How does an antibody hold a site that is part oily pocket and part polar loop? On L-rhamnose mutarotase, aromatic rings and methionines sit near charged helices and a loop rich in acidic side chains, and a binder has to suit them all. Every structure and binding effect described here is computed rather than measured.

The target sequence: MKRYGSIIGVRPEKLEEYKKLHAAVWPEVLRTIRECHIRNYSIYYKDGLLFSYYEYVGTDYEADMKKMAADPVTQKWWTFCEPCQQPLDTRADGEWWAVMEEVFHTD

The starting antibody Fv: VH: QVQLVQSGAEVKKPGASVKVSCKGSGYTFTDYYIHWVRQAPGQRLEWIGEIYPKKGETKYNQKFKGRVTLTVDISASTAYMELSSLRSEDTAVYYCARREKNKGLDIWGQGTLVTVSS VL: DVVMTQSPLSLPVTPGEPASISCRSSQSLRLFGRPPLLNWYLQKPGQSPQLLIYGVSNRASGVPDRFSGSGSGTDFTLKISRVEAEDVGVYYCMQHFEVPPTFGQGTKVEIK

Backbone model:
Amino acid sequence: MKRYGSIIGVRPEKLEEYKKLHAAVWPEVLRTIRECHIRNYSIYYKDGLLFSYYEYVGTDYEADMKKMAADPVTQKWWTFCEPCQQPLDTRADGEWWAVMEEVFHTD
Amino acid sequence: QVQLVQSGAEVKKPGASVKVSCKGSGYTFTDYYIHWVRQAPGQRLEWIGEIYPKKGETKYNQKFKGRVTLTVDISASTAYMELSSLRSEDTAVYYCARREKNKGLDIWGQGTLVTVSS
Amino acid sequence: DVVMTQSPLSLPVTPGEPASISCRSSQSLRLFGRPPLLNWYLQKPGQSPQLLIYGVSNRASGVPDRFSGSGSGTDFTLKISRVEAEDVGVYYCMQHFEVPPTFGQGTKVEIK
């Protein structure tokens, strides 16, 4: 099992739209997340920032991420979510959400 | 003005090596990736590799692995591409280009023609 | 390697008319948490390539707003709303999503 923490900005004028979308995530998107072995997926908001956390319980992360990206409903879902987001200038090359370093964990 | 200026044309024999330089000016050299791309006559563009000057990190097209070395001299704001064991198929115009992270190749050098003749 | 396929390969245009170039990738260029690094370049006769569009739809600095990019997954499009004489040359799409980055075959745009 591997834990993933990430952070991204949200455009102020799009925050309510983003919250509405995530209050009623499309069932097929949720199904794809589960089929790609993602568990305990949460997104938090504070001070213009979105913080995501999820756990990956599969065996091949890259293959599962490609499977998620191949899903047409998930692709459509991202066309609604991504315009609300504002990538951070501090993100690494190749990132949309900036990956966070885990500095503490306890079971 | 931001620019990349490359070394001049080279004529080489099969089996030799060539080293092409790419000098950046008008910007902070260590803030941008440097990519190398070639174009054989009448052919599409082909990526060779990249180097991040700040960290010295490189990535190579596996097609050229073992024959290409990318380096930088930060104090001279200059990147180098060395290609060894040249073949006639290596005849092309070689470009350097810079890239900010998560963006495109926004400034290109003028190109360096390398001719490998048997 | 990801194969990039452009259509058409030759595009004669009349000045003032719209033009459209498509680019298809052999695998999806969209993954969760990774930006869609699909770029468009123009190479005018005798010149180095110049960046038009990066990240599917972002115009590079100094690029006129008659150029626009769109697409997702495997299918991408560059549109020129009103072609001008200065727009002639070969247009390339490029994916920088997987290593090695790869280019399409090019689309030659010329005035008819």

Heavy-chain residues carry the prefix H:, light-chain residues L:, and target residues none. Numbering is sequential along each chain, not an antibody scheme.

At the start, CDR-H3 meets the target loop around D93, while CDR-L1 reaches from that loop to the pocket and helices.

## H:R99 and L:L31

Would H:R99G/L:L31W tighten or loosen the grip on the target? Loosen it sharply, the prediction says. H:R99 originally forms a salt bridge with D93, and L:L31 rests against M65 and K66. Glycine cannot pair with an acid, and tryptophan may crowd the helix, but the variant has no reliable bound structure in which to check either idea.

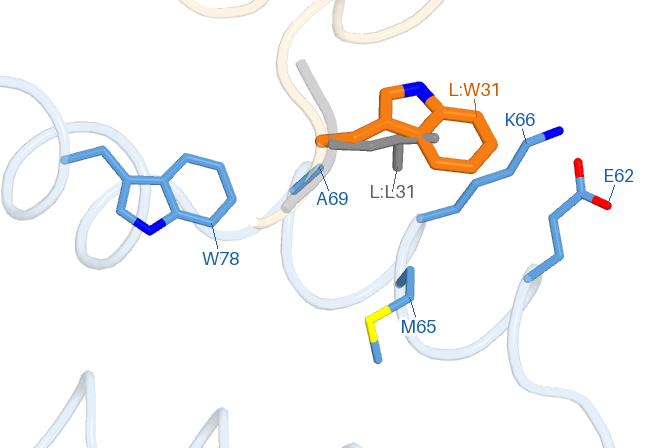
L:L31W near target E62, M65, K66, A69 and W78, with the old side chain gray, the new one orange and target residues blue. In every panel, a dashed line is a polar contact in that particular model; the text counts only contacts that most of the models share.

## H:N102 and L:P35

Would H:N102E/L:P35K make this binder worse or better? Much worse, as modelled, with no dependable placement on the target. H:N102 normally hydrogen-bonds to the backbone of A92 and G94, while L:P35 lies along G94, E95 and W96. Glutamate lacks asparagine's side-chain donor and may repel D93, and losing proline could slacken CDR-L1.

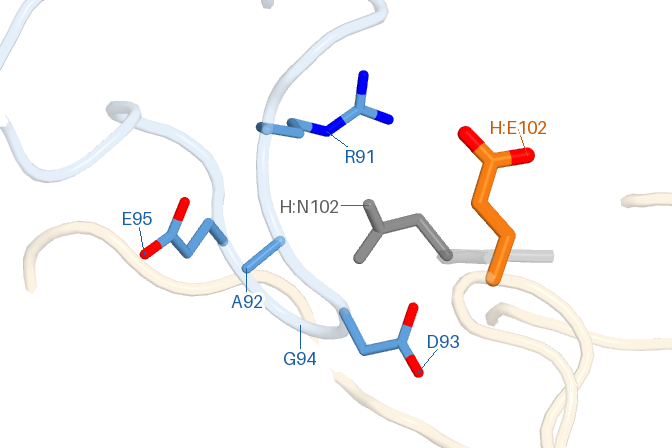
H:N102E beside the target loop from R91 to E95.

## L:L31 and L:F32

What is the impact of L:L31R/L:F32Y on binding? Positive, by prediction. Arginine keeps leucine's contacts with M65 and K66, despite sharing K66's charge. Tyrosine stays against W78 but trades packing with Y54, M65 and M68 for a hydrogen bond to Y41. Either change could be responsible, and both enter the best design so far.

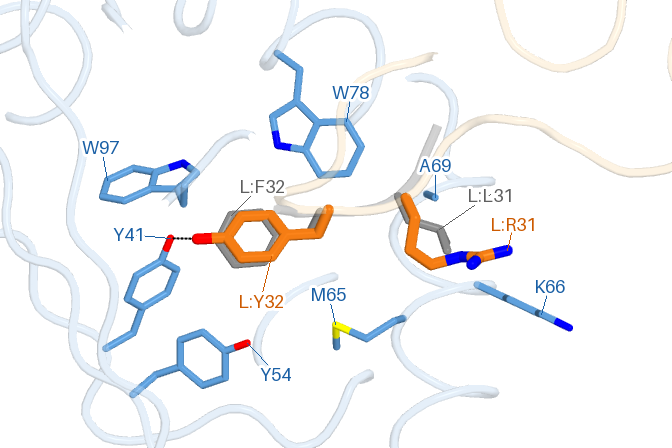
L:L31R/L:F32Y among target Y41, Y54, M65, K66 and W78.

## H:Y33 and L:R34

Does H:Y33R/L:R34Q tighten or loosen the hold? It loosens the computed hold greatly, leaving the binding position uncertain. H:Y33, in CDR-H1, leans on D93 beforehand, whereas L:R34 only grazes G94 and W96. Arginine near aspartate sounds attractive, but the ring may supply a fit that a flexible chain cannot.

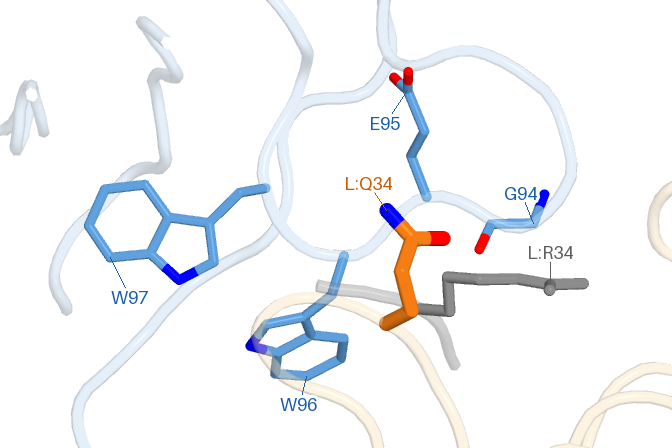
L:R34Q next to target G94, E95, W96 and W97.

## H:Y33 and L:Y32

Hypothetically, is the binder worse or better with H:Y33R/L:Y32L? Worse, in the prediction. H:R33 finds no lasting partner, so no salt bridge replaces the ring's contact with D93. Leucine nestles against Y54, M65, M68 and W78 but loses the Y41 hydrogen bond. Elsewhere, L:G33 gains a backbone bond to W97 and H:N102 loses its bond to A92. H:Y33R now features in two setbacks, though never alone.

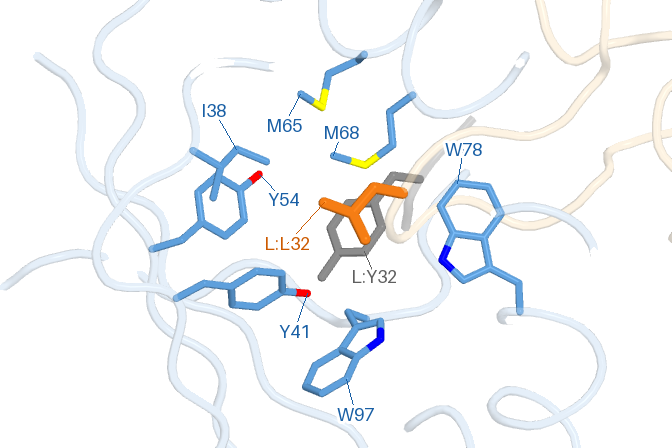
L:Y32L surrounded by target Y41, Y54, M65, M68 and W78.

## L:Y32 and L:G33

How does L:Y32F/L:G33K affect binding? The expected effect is positive, and both changes are kept. The restored phenylalanine contacts I38, Y41, Y54, M65, M68 and W78. Lysine retains glycine's backbone bond to W96, adds another to W97, lies against Y54 and W97, and hydrogen-bonds to Y41 and S52. Nearby, L:S28 and the L:R30 backbone gain bonds to Q75.

Lysine plausibly fits because its hydrocarbon stem suits aromatic walls while its amine reaches hydroxyl groups. Its contribution cannot be separated from phenylalanine's, however.

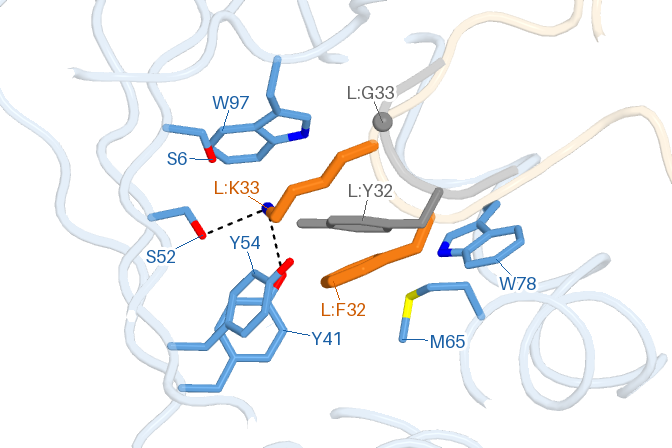
L:Y32F/L:G33K with target Y41, S52, Y54, M65, W78 and W97.

## H:N102 and L:P35 revisited

Would H:N102Y/L:P35S tighten or loosen the grip? Loosen it considerably, as computed. Tyrosine bonds to the backbone of D89 and R91, abandoning asparagine's links to A92, G94 and E95. Serine replaces proline's packing with hydrogen bonds to G94 and E95. Meanwhile H:Y33 leaves D93, and the bonds to Q75 vanish. The new hydrogen bonds apparently do not repay the disturbance.

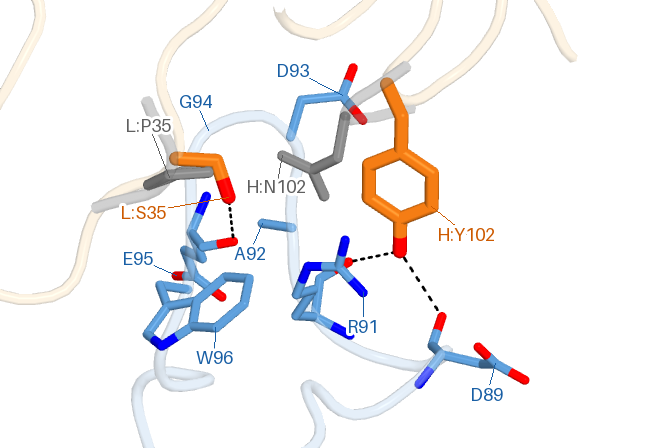
H:N102Y/L:P35S along target D89 and R91 through W96.

## H:K101 and L:R30

Does H:K101S/L:R30Y make binding worse or better? Predicted binding is far worse. H:K101 reaches the backbone of D89 and R91, and serine, probably too short, makes no stable contact. Tyrosine sits against W78, T79 and E82 but cannot reproduce L:R30's salt bridge to E82. The antibody also shifts, separating H:Y33 and H:R99 from D93.

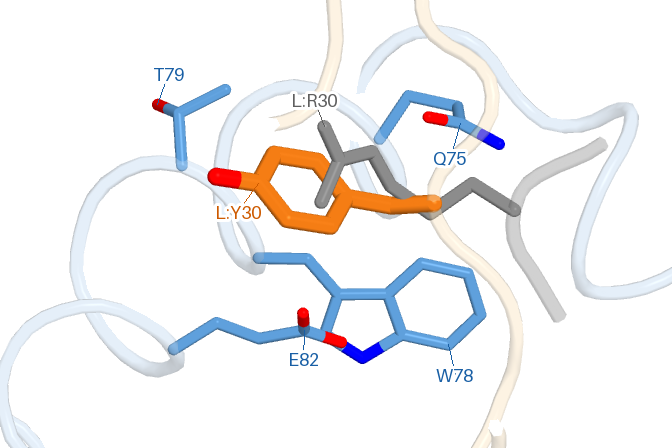
L:R30Y facing target Q75, W78, T79 and E82.

## H:Y52 and L:P101

How would you describe the impact of H:Y52N/L:P101A? Positive for modelled binding, so both changes join the best design so far. These positions, in CDR-H2 and CDR-L3 respectively, make no consistent contact with the target before or after. The contacts therefore do not explain the gain, although an indirect effect on loop shape is possible.

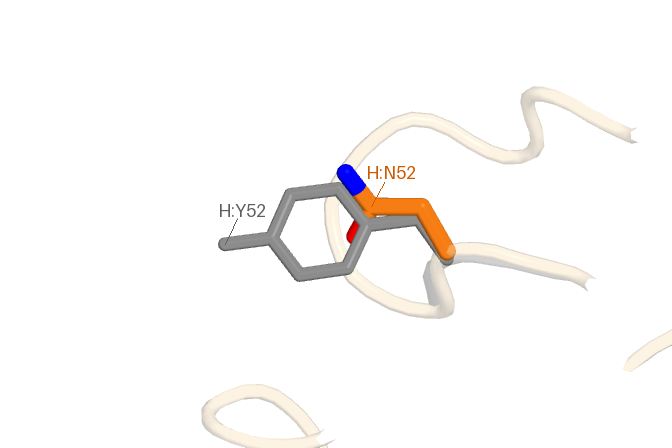
H:Y52N, with no target residue close enough to draw.

## L:R30 and L:K33

Is the grip tighter or looser with L:R30E/L:K33L? Much looser, by prediction. Glutamate puts a negative charge beside E82, where arginine offers a salt bridge. Leucine preserves the backbone bonds to W96 and W97 but loses lysine's bonds to Y41 and S52 and its contact with Y54. Repulsion and lost polar partners probably both matter.

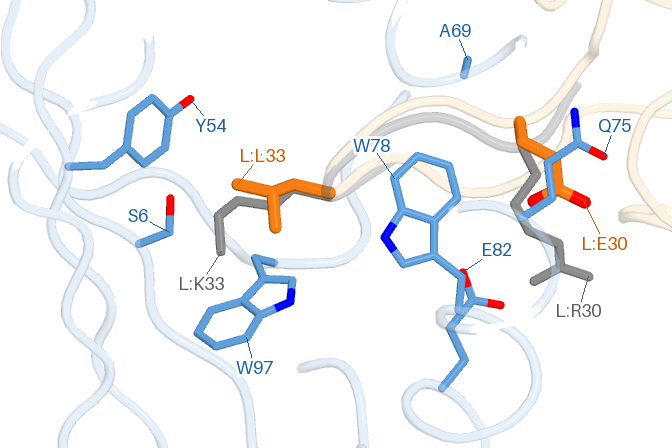
L:R30E/L:K33L near target Y54, Q75, W78, E82 and W97.

## Basic residues at H:102 and L:35

Would H:N102K/L:P35R leave the binder worse or better? Far worse, as modelled. Arginine gains a salt bridge to E82, but lysine gives up the bonds to A92 and G94 and brings positive charge close to R91. It also bonds to the backbone of D89 and R91, which H:K101 loses, suggesting that the neighbouring lysines compete.

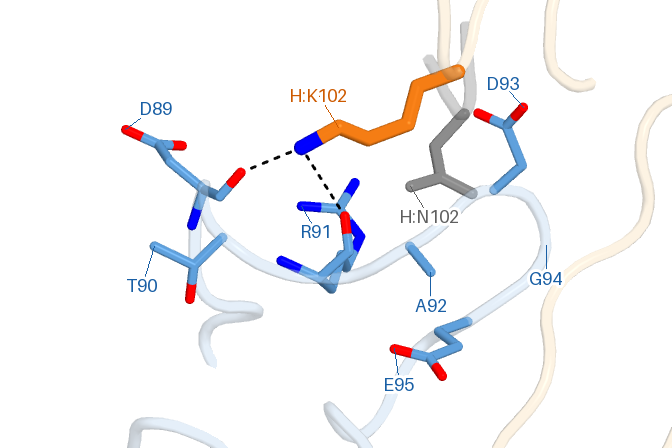
H:N102K against the target loop from D89 to E95.

## H:R99 and H:N102

What does H:R99Y/H:N102W do to binding? The computed impact is strongly negative, and no convincing complex emerges. Tyrosine cannot supply the charge that pairs with D93, and tryptophan is probably too bulky to follow the backbone at A92 and G94 as asparagine does.

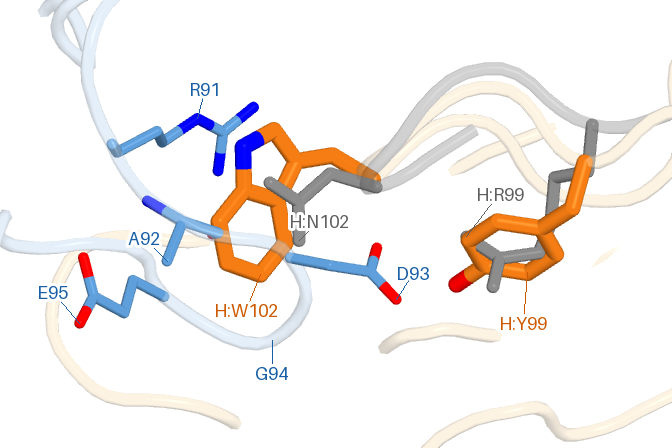
H:R99Y/H:N102W laid onto the earlier design's pose, beside target R91 through E95.

## L:F32 and L:K33

Would L:F32R/L:K33W tighten or loosen the hold? The predicted hold loosens greatly. Arginine turns from the pocket's aromatic lining toward Y61 and M65, forming a salt bridge with E62. Tryptophan takes over most of phenylalanine's partners, but lysine's bonds to Y41, S52, W96 and W97 disappear. Simply filling the pocket with a ring seems insufficient.

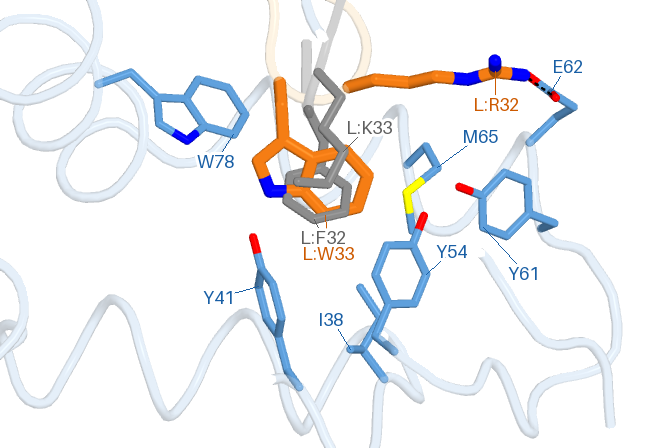
L:F32R/L:K33W among target I38, Y41, Y54, Y61, E62, M65 and W78.

## H:N102 and L:R30

Is binding worse or better with H:N102V/L:R30Y? It is expected to be much worse, and the antibody cannot be placed with confidence. Valine's side chain cannot hydrogen-bond to A92 or G94, and tyrosine cannot form the E82 salt bridge, so each chain probably loses a polar anchor.

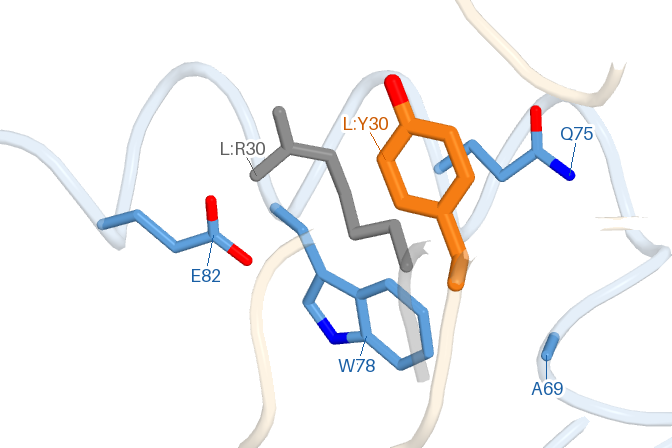
L:R30Y near target A69, Q75, W78 and E82.

## L:Q27 and L:R30

What impact does L:Q27Y/L:R30E have? A negative one on predicted binding. L:Q27 only brushes K66, and tyrosine finds no regular partner. Glutamate still touches W78 but loses Q75 and E82, while L:S28 also loses its Q75 bond. The drop is milder than with L:R30E/L:K33L, hinting that removing L:K33 carries its own cost.

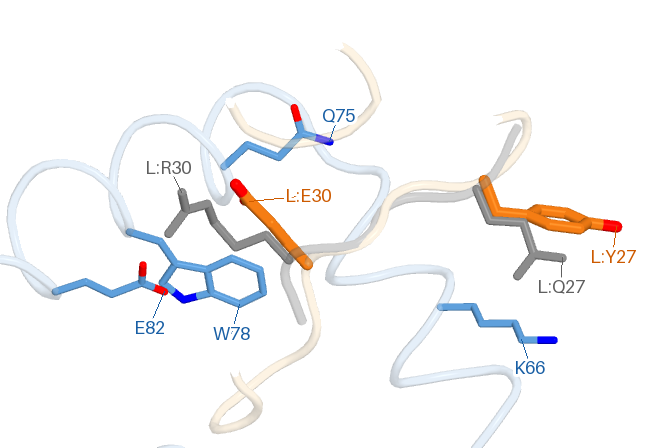
L:Q27Y/L:R30E with target K66, Q75, W78 and E82.

## What this target wants

The best design overall comes from the H:Y52N/L:P101A variant and also carries L:L31R/L:G33K. Its predicted binding is far better than the starting design's, and its interface is modelled with confidence.

Its sequence: VH: QVQLVQSGAEVKKPGASVKVSCKGSGYTFTDYYIHWVRQAPGQRLEWIGEINPKKGETKYNQKFKGRVTLTVDISASTAYMELSSLRSEDTAVYYCARREKNKGLDIWGQGTLVTVSS VL: DVVMTQSPLSLPVTPGEPASISCRSSQSLRRFKRPPLLNWYLQKPGQSPQLLIYGVSNRASGVPDRFSGSGSGTDFTLKISRVEAEDVGVYYCMQHFEVPATFGQGTKVEIK

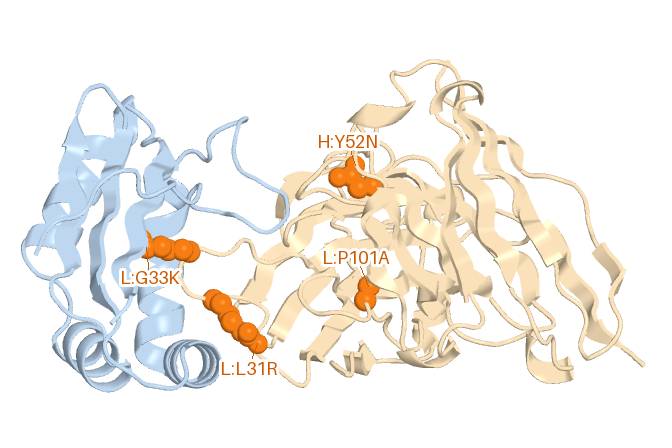
The final complex, with the target pale blue, the binder pale orange and side chains that differ from the start as orange spheres.

In the pocket, the predictions favor a hydrophobic ring at L:F32 beside the long, amine-tipped L:K33, which reaches Y41 and S52. On the helices, they favor positive charges facing acids: L:R30 pairs with E82 and, in the final design, L:R31 with E62.

Along the target loop, they favor keeping H:R99 and H:Y33 against D93, the long donor H:K101 and compact amide H:N102 against the backbone, and rigid L:P35 along G94 to W96.

They argue against bulky, charged or nonpolar replacements for H:N102, acidic or aromatic ones for L:R30, and new salt bridges bought at the expense of existing hydrogen bonds. Because every variant combines two changes, each single-position preference remains an inference.